Side-chain swaps in an antibody Fv modelled against a bacterial DUF6036 domain-containing protein

Target sequence: MRELINSERLRTFLDALGQAIRFPVRLYLVGGTSLIHFGLKEQTVDIDLSWEVDVKNQTELIEVLRNLKEKLNMSIEEASPKEFIPLPAGWRDRCLWAGRFGPVDVFHFDPYSTALSKIDRGSEVDFDDVAQLLAAGKITMEKLEQCCREIIPLMGAASLRQDPRRFQRNFAILKQRIG

Starting Fv, with heavy and light chains each numbered sequentially: VH: EVQLQQSGPELVQPGASVKISCKTSGYSFTRYFVHWVKQSHGKSLEWIGGINPRSGRTSYKQSFKDKATLTVDKSSSTAYMELNSLTSEDSAVYYCATLVLLYWGQGTLVTVSA VL: DILLTQSPAILSVSPGERVSFSCRASQSIYNNLHWFQQRINGSPRLLIEYASYLASGIPSRFSGSGSGTDFTLTINSVESEDIADYYCQQMESVRTTFGSGTKLEIK

All structures and binding effects are a model's best guesses, and none has been measured.

Candidate 1. Light Glu49Leu and Tyr50Trp are applied to the starting design, the initial reference. Framework residue light Glu49 forms salt bridges with target Arg165 and Arg169, while light Tyr50 lies against Gln168 and Arg169 and hydrogen-bonds to the Gln168 backbone. This binder is predicted to underperform the reference by far. It cannot be placed reliably, but losing an acid beside these arginines and enlarging the neighbouring ring could both be costly.

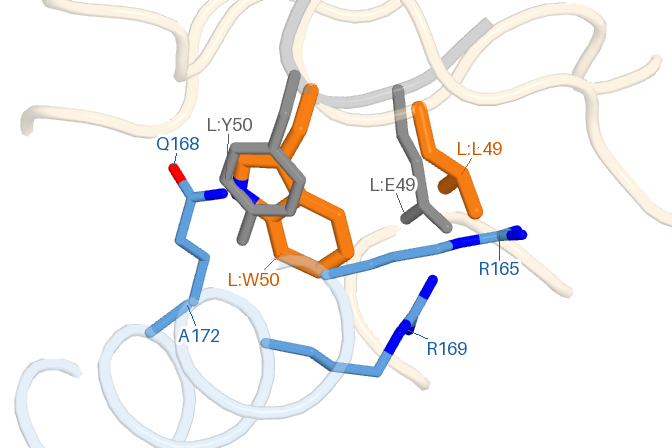
Light Glu49Leu and Tyr50Trp are overlaid on the earlier pose near Arg165, Gln168 and Arg169, with old side chains gray, new ones orange and target residues blue. Each close-up shows one of several predicted models, with close polar atoms joined by dashes; the discussion ignores those that don't recur across predictions.

Candidate 2. Light Tyr50Asp removes the ring beside target Gln168, and light Glu92Asp shortens the CDR-L3 acid paired with target Arg149. Together they greatly hinder predicted binding. No dependable pose emerges. Aspartate offers charge, but may lack the surface needed at light 50 or the reach needed at light 92.

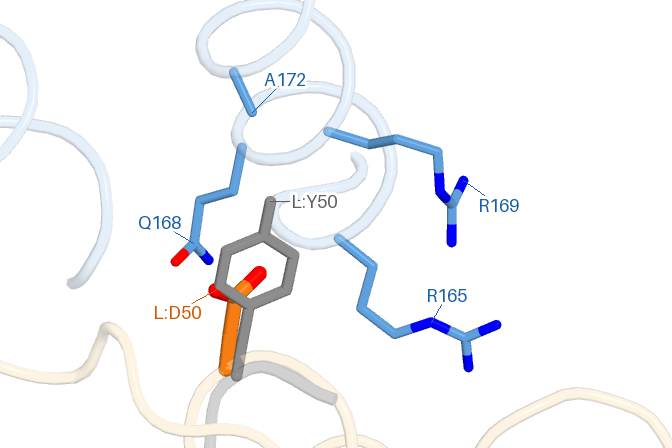
Light Tyr50Asp is shown near target Arg165, Gln168 and Arg169.

Candidate 3. Light Tyr50Gly accompanies light Leu54Phe, at a CDR-L2 residue whose backbone hydrogen-bonds to target Arg165. Modelled binding shows a large loss relative to the reference. The placement is uncertain. Glycine gives up all of the tyrosine's contact surface, a plausible cause, although the added phenylalanine could also interfere.

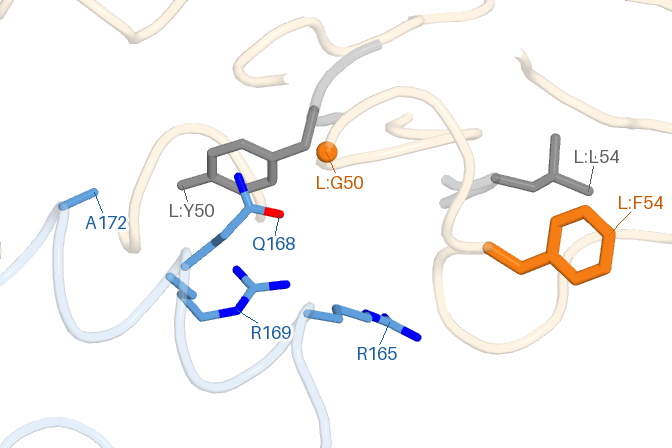
Light Tyr50Gly and Leu54Phe are shown near target Arg165, Gln168 and Arg169.

Candidate 4. Light Tyr30Lys and Tyr53Gln replace rings resting on target Arg149 and Arg165, respectively. Predicted binding deteriorates sharply. The model settles on no trustworthy complex. Aromatic rings make good partners for arginine's flat side chain, and lysine may additionally repel Arg149.

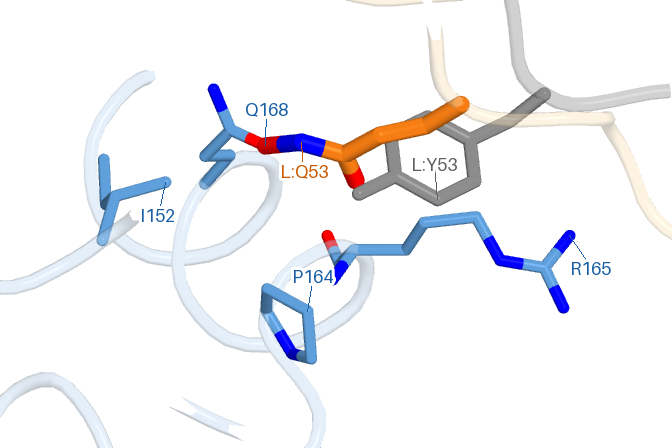
Light Tyr53Gln is shown near target Pro164, Arg165 and Gln168.

Candidate 5. Heavy Tyr32Arg alters a CDR-H1 ring that touches target Ile173. The expected effect on affinity is strongly detrimental. Without a reliable pose the reason is tentative, but a flexible cation seems a poor cover for isoleucine, especially with target Arg177 nearby.

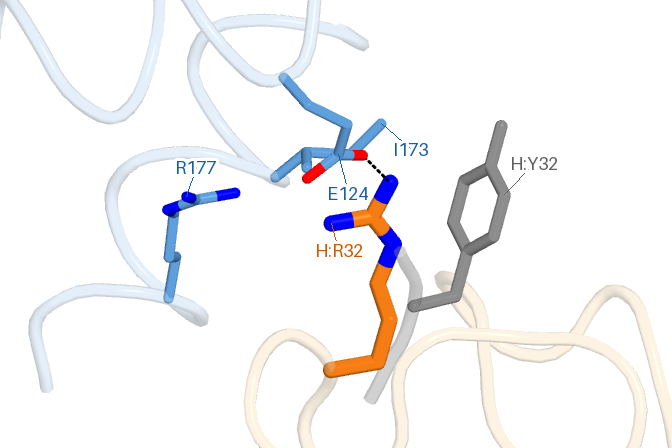
Heavy Tyr32Arg is shown with target Glu124, Ile173 and Arg177.

Candidate 6. Heavy Asn52Ile and Arg54Asn change CDR-H2. Heavy Asn52 hydrogen-bonds to the target Arg177 backbone, and heavy Arg54 touches Arg177 while pairing with Glu124 and Asp128. The binder is predicted to fall far short of the reference. Its position is unresolved, but isoleucine's side chain cannot hydrogen-bond and asparagine cannot form salt bridges, so either swap may be responsible.

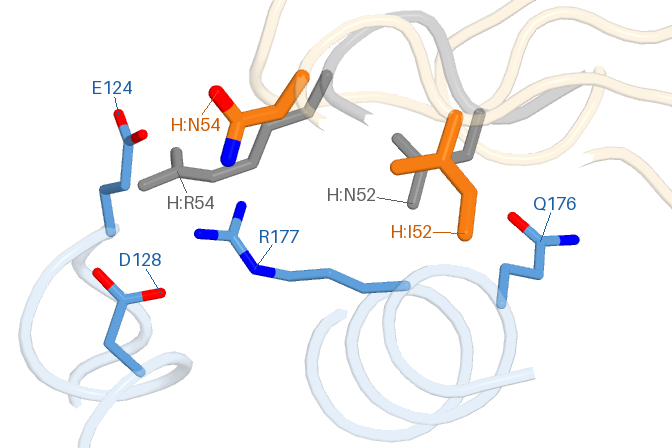
Heavy Asn52Ile and Arg54Asn are shown near target Glu124, Asp128 and Arg177.

Candidate 7. Heavy Val100Leu is combined with light Met91Ile. Heavy Val100, in CDR-H3, only grazes target Arg169, Ala172 and Ile173, and light Met91 brushes Gln176. The swaps help predicted binding, and both enter the reference. Heavy Leu100 now sits firmly against the residues valine grazed, while light Ile91 just reaches Lys175. Heavy His35 gains a hydrogen bond to Gln176, and light Glu92 loses its Arg149 salt bridge. Better filling of a largely nonpolar patch may explain the gain, though neither swap is isolated.

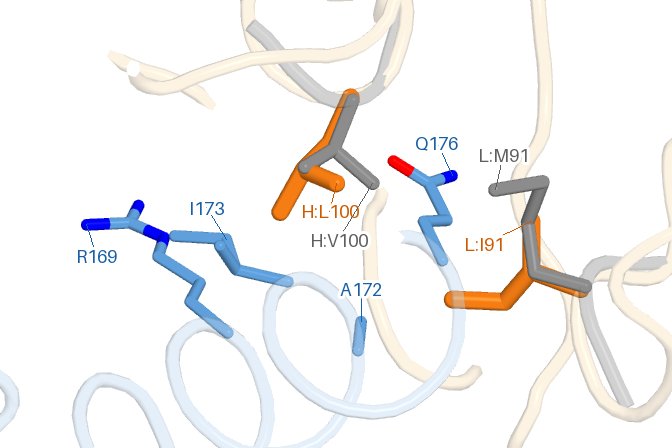
Heavy Val100Leu and light Met91Ile are shown with target Arg169, Ala172, Ile173 and Gln176.

Candidate 8. Light Tyr53Arg replaces the ring lying along target Arg165. The result is a loss in computed binding relative to the reference. The arginine keeps that contact and hydrogen-bonds to Gln168, but brings positive charges together. Light Asn31 loses its bond to Gln168, light Glu49 its packing with Arg165, and heavy Arg54 its packing with Arg177. Repulsion and disturbed neighbours probably outweigh the new bond.

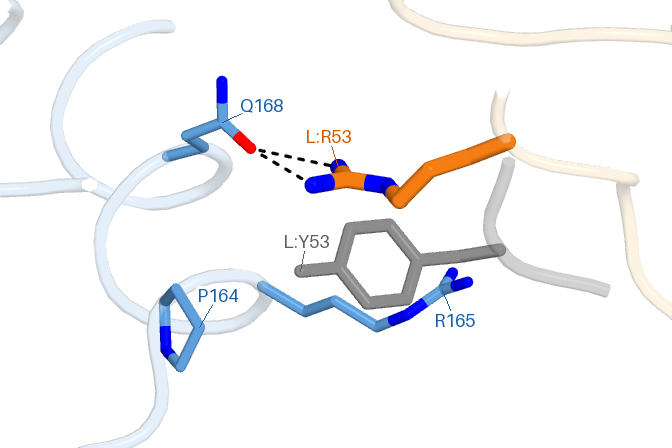
Light Tyr53Arg is shown with target Pro164, Arg165 and Gln168.

Candidate 9. Light Ile91Gln changes a residue in marginal contact with target Lys175. Predicted binding improves, and this candidate becomes the reference. The glutamine only skims Ala172, and the bond from heavy His35 to Gln176 disappears, so the contacts do not explain the gain.

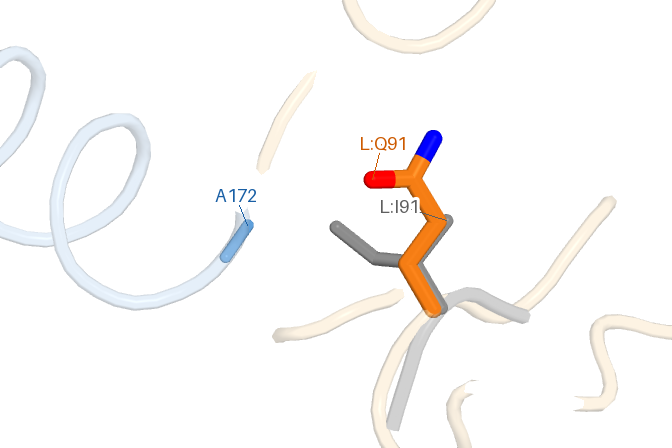
Light Ile91Gln is shown with target Ala172.

Candidate 10. Light Glu92Thr removes an acid that, in the current reference, again pairs with target Arg149 and also bonds through its backbone to Lys175. The expected effect on affinity is detrimental. Threonine keeps the backbone bond but not the salt bridge, and light Tyr30 loses a hydrogen bond to Arg149. The weaker hold on Arg149 apparently outweighs gains elsewhere, including a salt bridge from heavy Arg54 to Glu124.

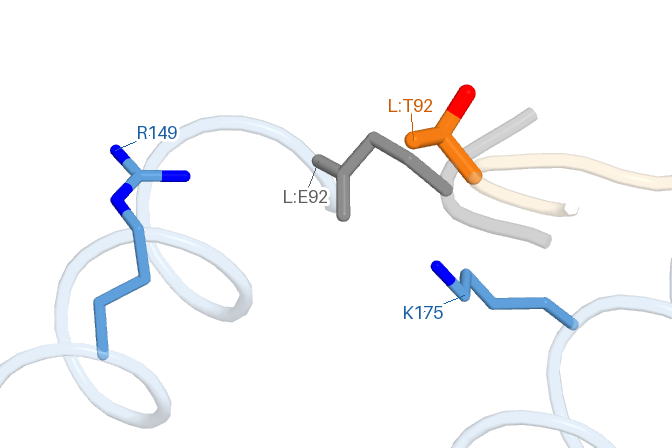
Light Glu92Thr is shown with target Arg149 and Lys175.

Candidate 11. Heavy Phe33Leu alters a ring against target Gln176, while heavy Leu100Val restores the original residue facing Arg169, Ala172 and Ile173. This binder is predicted to underperform the reference. Heavy Leu33 still meets Gln176, but heavy Val100 loses Arg169, and light Tyr30 stops hydrogen-bonding to Arg149. Heavy Arg31 and Arg54 gain polar contacts. The loss fits a preference for leucine at heavy 100, although the other swap may contribute.

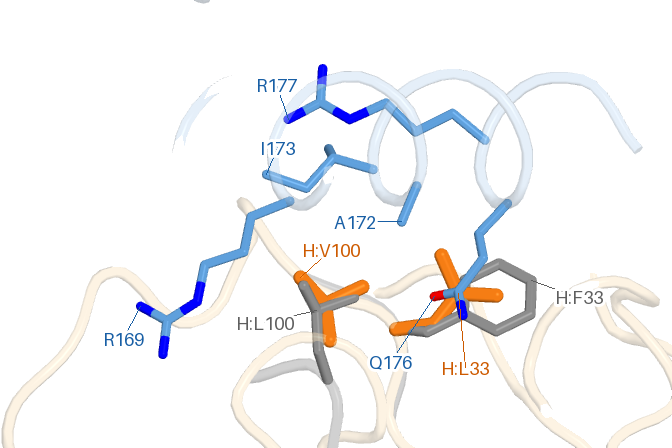
Heavy Phe33Leu and Leu100Val are shown near target Arg169, Ala172, Ile173 and Gln176.

Candidate 12. Heavy Tyr32Phe removes the hydroxyl from the ring on target Ile173, and light Glu92Gln neutralizes the partner of Arg149. The pair hinders modelled binding. Phenylalanine keeps the Ile173 contact. Glutamine retains the backbone bond to Lys175 but trades the salt bridge for a hydrogen bond to Glu145, and light Tyr30 again loses its Arg149 bond. The resemblance to candidate 10 points toward the missing charge.

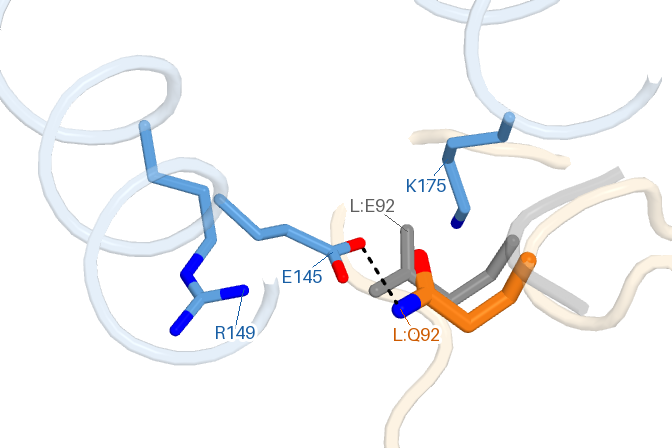
Light Glu92Gln is shown with target Glu145, Arg149 and Lys175.

Candidate 13. Heavy Arg31Tyr and Arg54Leu replace arginines paired with target Glu124 and Asp128, respectively. The first also contacts Ile173 and the Gly122 backbone, and the second Arg177. Predicted binding shows a loss against the reference. Tyrosine preserves the Gly122 hydrogen bond and lies against Glu124, Phe127 and Ile173, whereas leucine scarcely reaches Arg177. The added packing probably cannot repay leaving the target's acids unpaired.

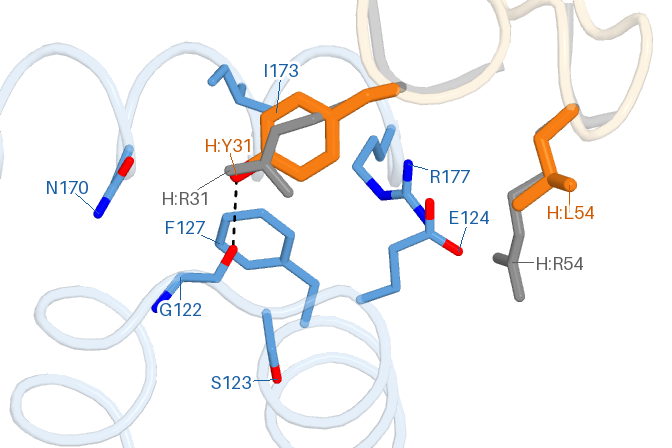
Heavy Arg31Tyr and Arg54Leu are shown near target Gly122, Glu124, Phe127, Ile173 and Arg177.

Candidate 14. Heavy Phe33Val shrinks the residue against target Gln176, and light Tyr30Phe removes the hydroxyl from a ring that both rests on and hydrogen-bonds to Arg149. Computed binding improves, and both swaps join the reference. Valine contacts Gln176 and Arg177, while phenylalanine stays against Arg149 without the bond. Heavy His35 regains its Gln176 bond, and the heavy Arg31 backbone bonds to Arg177, despite their like charges. The smaller residue may let CDR-H1 seat better, but the swaps cannot be credited separately.

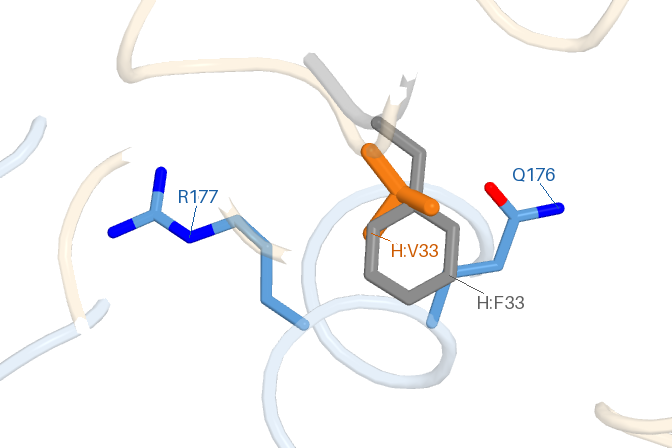
Heavy Phe33Val is shown with target Gln176 and Arg177.

Candidate 15. Light Phe30Glu puts an acid in place of the ring on target Arg149. The expected effect on affinity is detrimental. Glutamate keeps the contact and adds a salt bridge, and light Ser93 and Val94 gain contacts around Lys175 and Gln176. However, heavy Val33 and Asn52 lose their packing with Arg177, and heavy Arg57 its bond to the Ile178 backbone. The binder may shift toward its light-chain contacts at the heavy chain's expense.

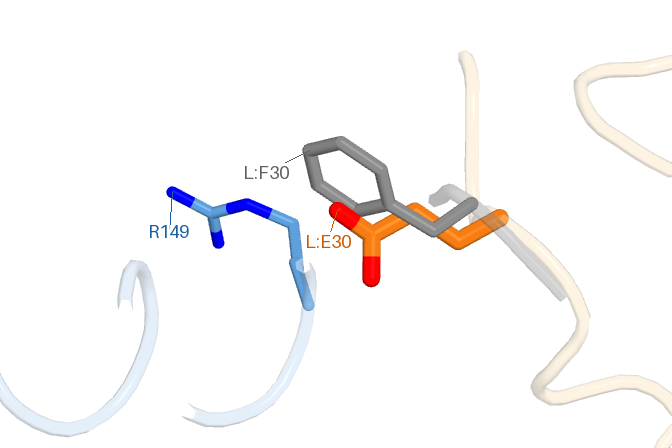
Light Phe30Glu is shown with target Arg149.

The best design is candidate 14, carrying heavy Phe33Val and Val100Leu with light Tyr30Phe and Met91Gln. It is predicted to bind far better than the start, with a confidently modelled interface.

Final sequence: VH: EVQLQQSGPELVQPGASVKISCKTSGYSFTRYVVHWVKQSHGKSLEWIGGINPRSGRTSYKQSFKDKATLTVDKSSSTAYMELNSLTSEDSAVYYCATLLLLYWGQGTLVTVSA VL: DILLTQSPAILSVSPGERVSFSCRASQSIFNNLHWFQQRINGSPRLLIEYASYLASGIPSRFSGSGSGTDFTLTINSVESEDIADYYCQQQESVRTTFGSGTKLEIK

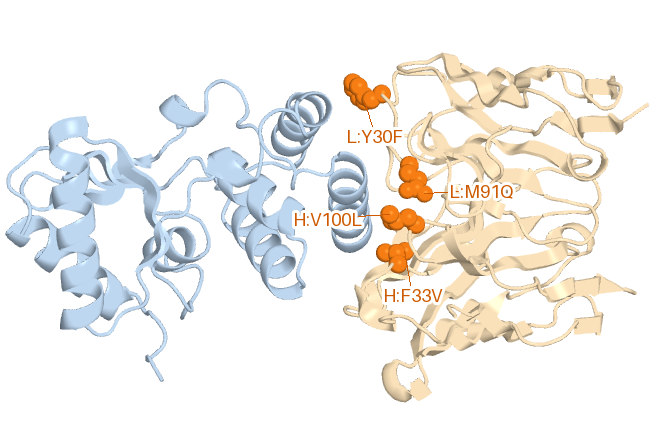
The final complex is shown with the target pale blue, the binder pale orange and side chains that differ from the start as orange spheres.

The predictions favor a binder that meets the target's arginines with acids and rings. Light Glu92 and an aromatic residue at light 30 serve Arg149, while light Glu49, Tyr50 and Tyr53 cover Arg165, Gln168 and Arg169. On the heavy chain, Arg31 and Arg54 pair with target Glu124 and Asp128, and Asn52 bonds to the Arg177 backbone. Between these polar regions, the favored design has a ring at heavy 32 against target Ile173, leucine at heavy 100 against Ala172 and Ile173, and compact valine at heavy 33 beside Gln176 and Arg177. Glutamine is preferred to isoleucine at light 91, for unclear reasons. Many of these preferences rest on paired swaps. The predictions argue against arginine at heavy 32 or light 53, against removing the charges that form salt bridges, and against exchanging the ring at light 30 for an acid, even one that gains a salt bridge.